Designing a minibinder against the C-terminal domain of an ATP synthase alpha subunit

The site on this target, an alphaproteobacterial protein containing the C-terminal domain of the ATP synthase alpha subunit, mixes hydrophobic side chains with acidic and basic ones on a largely helical surface. A binder must cover the greasy parts without stranding charges away from water. All structures and binding effects described here were computed, and none has been tested by experiment.

Target sequence: MKLELAQYREMAAFAQFGSDLDASTQKLLNRGSKLTELLKQKQFSPMTVAEQVISVFCGVRGYLDDIELKDIAQFESKIIEKCKSEKPEIIESISASGKLEEDTEKLLVEIINEFKKNLN

Starting binder, 89 residues: SAKEIFERRLDLLEESLEILEEGEDVDDEELKEVLVGAAIALIIIFFEENGLFDYSEALRTARQLQELFEEGGDIEDIINFIKDFVKEN

The starting design had no reliable modelled placement on the target. Each trial changed the binder and was compared with the reference, the best design up to then.

Trial 1, Y55K/A58M, made the modelled interaction stronger and became the reference. The binder now settled on the target, with both new helix 3 side chains against target F17 and K55 in a salt bridge with target D20. Lysine plausibly suits this spot because its hydrocarbon stem can cover a ring while its tip reaches an acid.

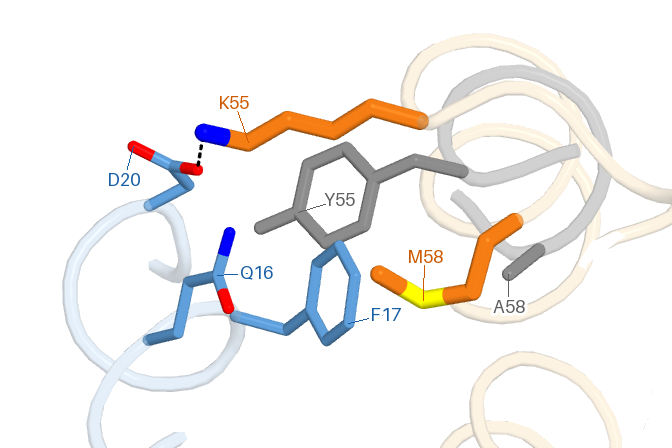
Y55K/A58M near target Q16, F17 and D20, with old side chains gray, new ones orange and target residues blue. The close-ups each come from a single predicted structure, whose polar contacts are dashed; the text goes by what most predictions agree on, which may be fewer bonds.

In trial 2, D25T strengthened the modelled interaction and was kept. This loop aspartate had only grazed target R61. Threonine lay against target E101 and E105, hydrogen bonded to the backbone of target L100, and used its own backbone to bond to R61. Removing a negative charge near glutamates probably helped.

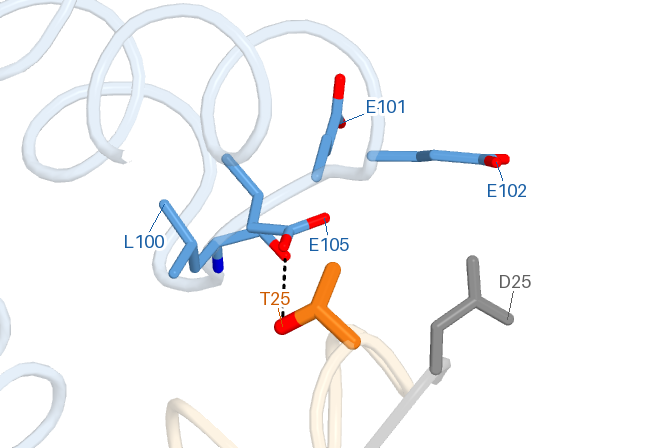
D25T beside target L100, E101, E102 and E105.

Trial 3 introduced L12R/S16L in helix 1, and the stronger modelled interaction made it the reference. L12 had scarcely reached the target, whereas R12 met target F44 and hydrogen bonded to Q52. S16 had touched target V56, and leucine extended that contact to F44, Q52 and V53. Better hydrophobic coverage is a likely reason, though neither change was tested alone.

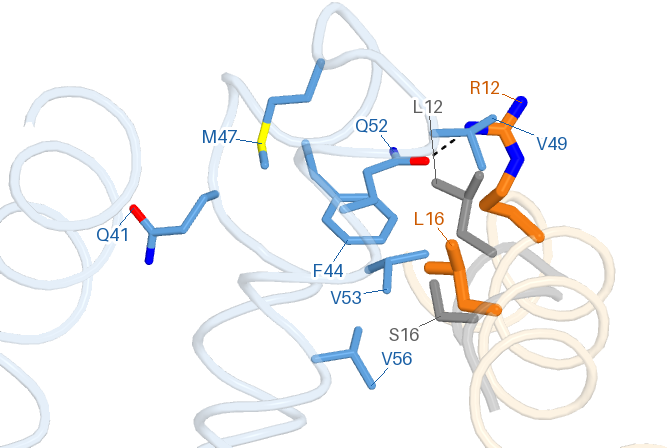
L12R/S16L with target Q41, F44, V49, Q52, V53 and V56.

With E22K/G37A/A62L in trial 4, the modelled interaction grew stronger, and all three were carried forward. Glancing contacts became firmer: K22 with target K99, A37 with target L28 and R31, and L62 with target L21. Binder E33 also gained a salt bridge to target R31. Alanine stabilizes helices better than glycine, but the credit cannot be divided.

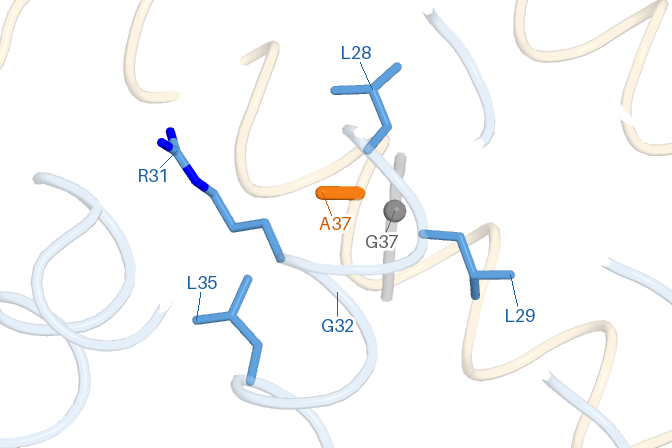
G37A among target L28, L29, R31, G32 and L35.

Trial 5, L20T/I44V, left the modelled interaction much weaker, with no dependable placement. Binder L20 had covered target V53, F57 and L100, and I44 had covered target A13, F14, F17 and L29. Shortening both side chains probably left two hydrophobic patches underfilled.

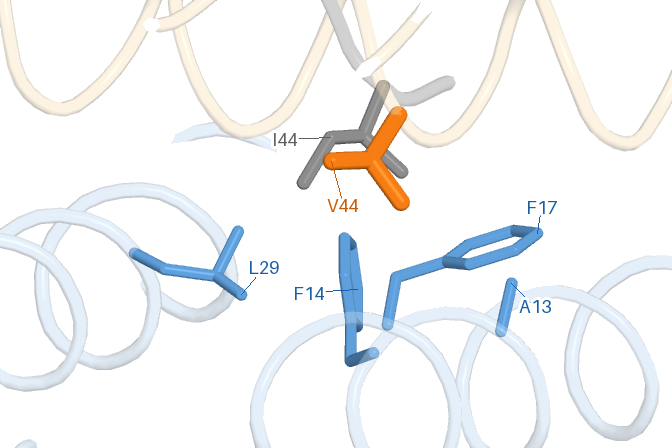
I44V facing target A13, F14, F17 and L29.

I45E/M58A, in trial 6, greatly weakened the modelled interaction. Binder I45 had rested on target E10, F14 and T36. Glutamate hydrogen bonded to T36 but lost F14 and brought its charge near E10, a seemingly poor exchange. A58 still reached target F17.

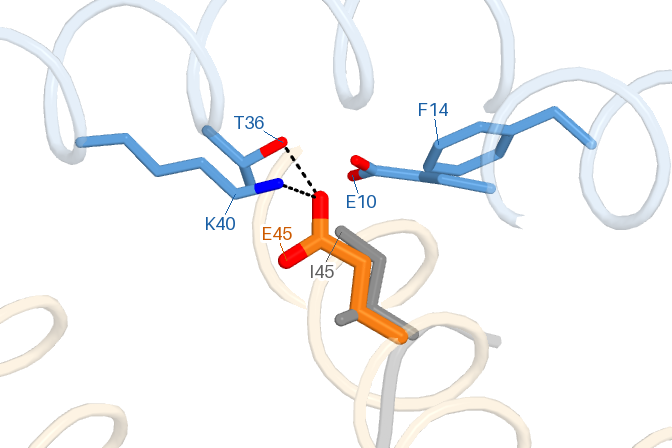
I45E with target E10, F14, T36 and K40.

Trial 7 combined V36L/A37T/A38G, and the modelled interaction became far weaker, leaving the binder's position uncertain. V36 had brushed target L28, while A37 sat against target L28 and R31 and A38 against target L35. Crowding at 37 or a helix loosened by glycine could each be responsible.

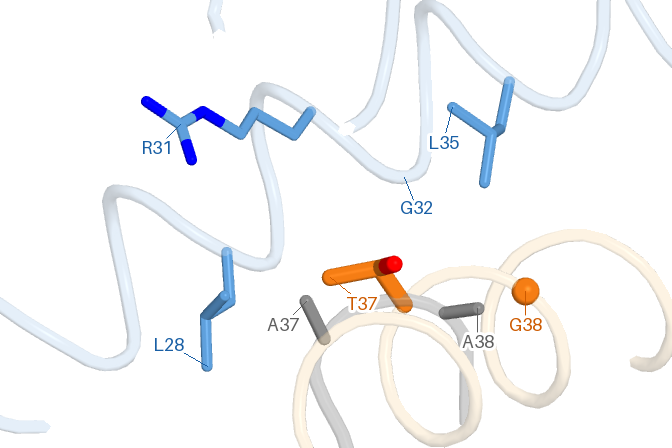
A37T/A38G opposite target L28, R31, G32 and L35.

In trial 8, L13K/E30Q produced a much weaker modelled interaction and no settled complex. The pair put a charge where binder L13 had met target L39 and removed the charge that paired binder E30 with target R61. This trial alone could not separate the two effects.

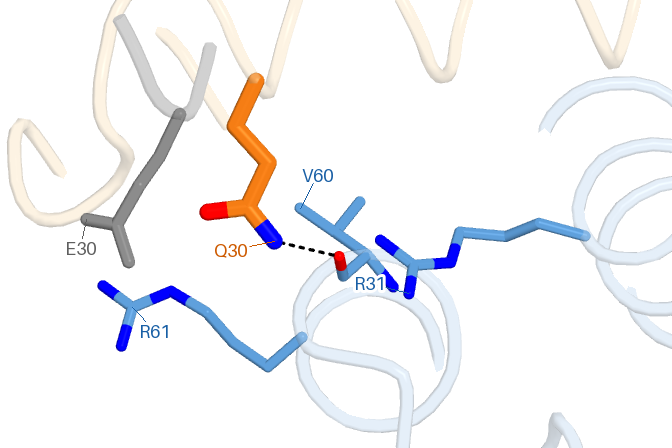
E30Q near target R31, V60 and R61.

Trial 9, V26E/V34W, sharply weakened the modelled interaction, and the binder could not be placed reliably. Loop residue V26 had lain on target F57 and V60, and V34 on target L35 and V60. A charge on this nonpolar surface, an oversized ring, or both may have prevented a fit.

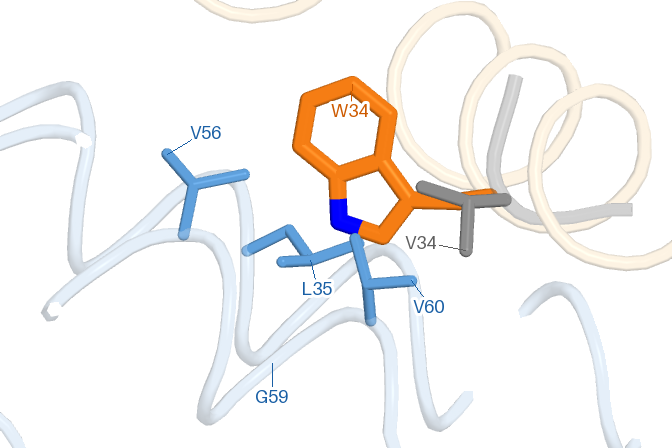
V34W with target L35, V56, G59 and V60.

The modelled interaction was far weaker with I45S in trial 10. Serine hydrogen bonded to target E10 but gave up isoleucine's contacts with target F14 and T36. Since serine is uncharged, this single change suggests that position 45 needs hydrophobic bulk, which glutamate also lacked.

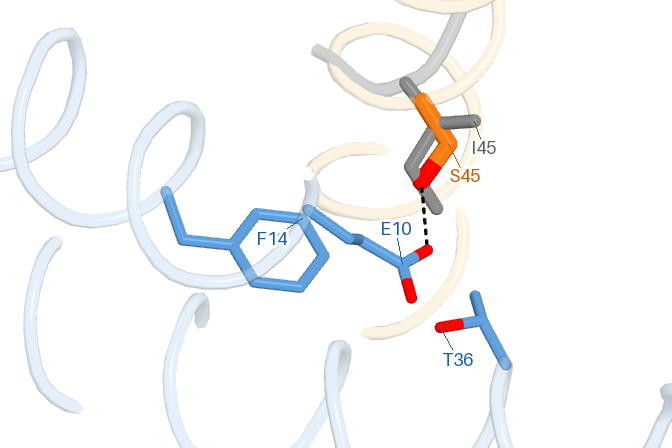
I45S beside target E10, F14 and T36.

Trial 11, L20V/M58Y, gave a far weaker modelled interaction with no trustworthy placement. Valine kept position 20 nonpolar but may have been too short to span target V53, F57 and L100. Tyrosine might equally have fitted poorly where methionine had met target F17.

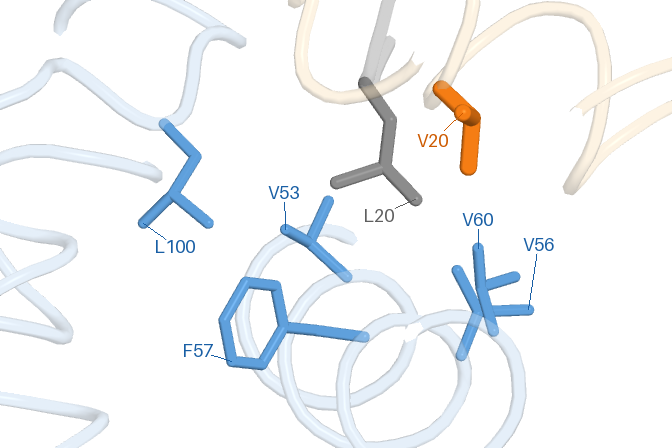
L20V facing target V53, V56, F57, V60 and L100.

L62F in trial 12 made the modelled interaction much weaker. The ring left leucine's partner, target L21, for target F17 and T25. Distant contacts also vanished, including the salt bridge from binder E30 to target R61, so the bulkier residue may have shifted the whole binder.

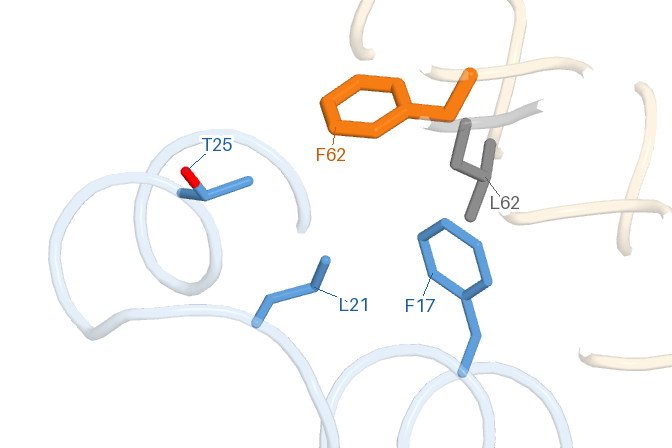
L62F among target F17, L21 and T25.

Trial 13 tested E30Q alone, and the modelled interaction was essentially unchanged, so the reference stood. Glutamine lost the salt bridge to target R61 and found no lasting partner. That bridge therefore seems dispensable, which points to L13K as the likelier cause of the loss in trial 8.

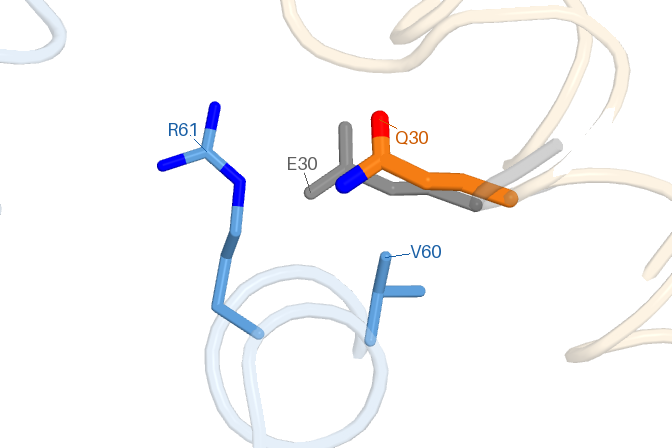
E30Q near target V60 and R61.

In trial 14, I44A/L59K weakened the modelled interaction considerably. Alanine lost isoleucine's contact with target F14 and only skimmed A13, F17 and L29, while K59 lay against target D20 as leucine had. The emptied space at 44 is the more apparent cause, although it was not isolated.

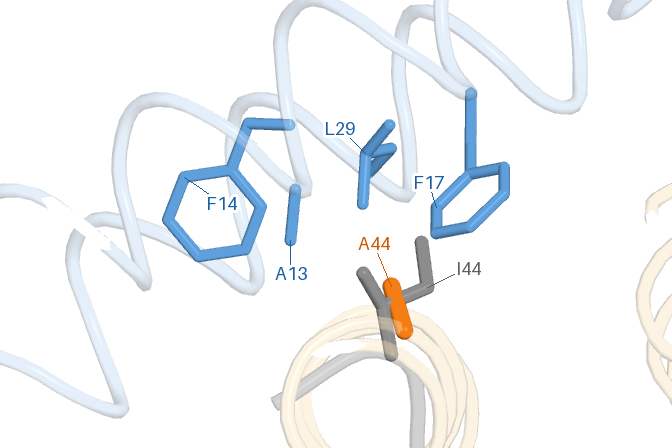
I44A with target A13, F14, F17 and L29.

Trial 15, I40M, gave a weaker modelled interaction. Methionine kept isoleucine's contact with target L28 but traded target L29 for T25. Both side chains are hydrophobic, so the branched shape probably fitted better.

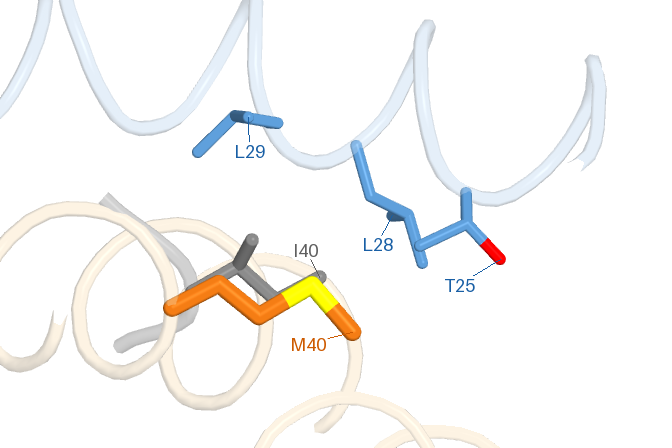
I40M beside target T25, L28 and L29.

After E33K in trial 16, the modelled interaction was much weaker. Glutamate had leaned on target L28 and paired with target R31, whereas lysine lost the salt bridge and hardly reached L28. Unlike E30Q, this change reversed the charge, so repulsion from the arginine may have added to the loss.

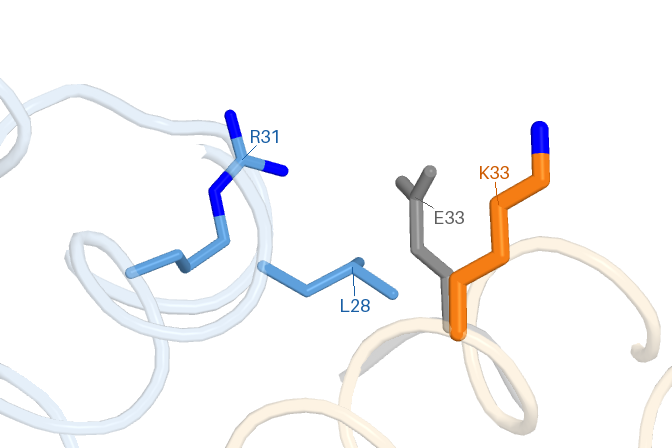
E33K opposite target L28 and R31.

Trial 17, I45E/D74S, made the modelled interaction far weaker. Glutamate again abandoned target F14, this time only grazing target T36 and K40. Loop position 74 had no persistent target contact in either form, so lost hydrophobic cover at 45 is the likelier explanation.

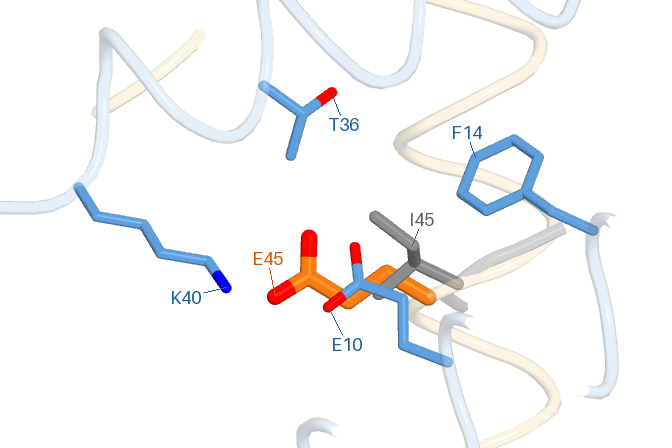
I45E near target E10, F14, T36 and K40.

L42S, in trial 18, markedly weakened the modelled interaction. Leucine had pressed against target T36, which serine scarcely reached, and the salt bridges from binder E30 and E33 disappeared. The local contact hardly explains so large an effect; leucine may also have held helix 2 in position.

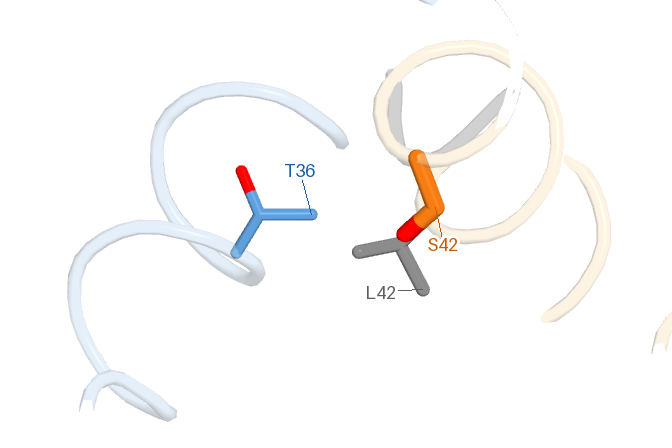
L42S beside target T36.

Trial 19, V34A, made the modelled interaction stronger and became the reference. Alanine kept valine's contact with target V60 but lost target L35. The contacts do not explain the gain, though a smaller, helix-favoring residue may have let helix 2 sit more comfortably.

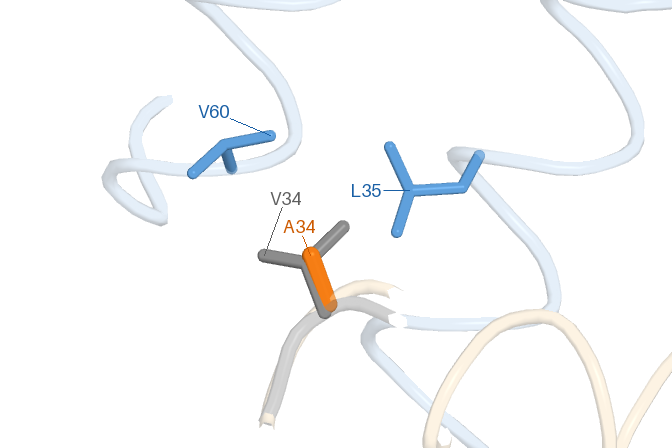
V34A with target L35 and V60.

The best design overall came from trial 19 and carried L12R, S16L, E22K, D25T, V34A, G37A, Y55K, A58M and A62L. Its modelled interaction was far stronger than at the start, and its interface was predicted with confidence.

Final binder: SAKEIFERRLDRLEELLEILEKGETVDDEELKEALVAAAIALIIIFFEENGLFDKSEMLRTLRQLQELFEEGGDIEDIINFIKDFVKEN

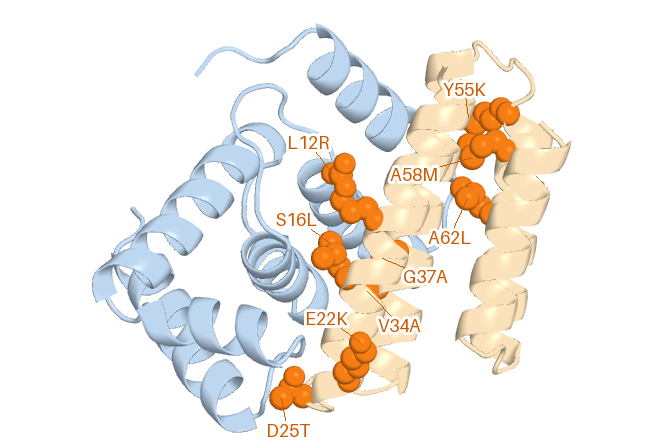
The final complex, with the target pale blue, the binder pale orange and side chains that differ from the start as orange spheres.

The predictions favor a hydrophobic interface centered on binder helix 2, with I40 against target L28 and L29, L42 against target T36, and I44 and I45 over the patch around target F14. Small alanines suit binder positions 34 and 37. From helix 1, leucines at 13, 16 and 20 cover target L39, V53, V56, F57 and L100, while M58 in helix 3 meets target F17. Among polar residues, the predictions favor neutral binder T25 near the target's glutamates, E33 opposite target R31, and K55 opposite target D20, whereas the charge at binder position 30 appears optional. They disfavor polar replacements at binder positions 42 and 45, methionine at 40, lysine at 33 and phenylalanine at 62. Less certainly, because these changes came with others, they also disfavor a charge at 13 or 26, a large ring at 34, and shorter side chains at 20 and 44.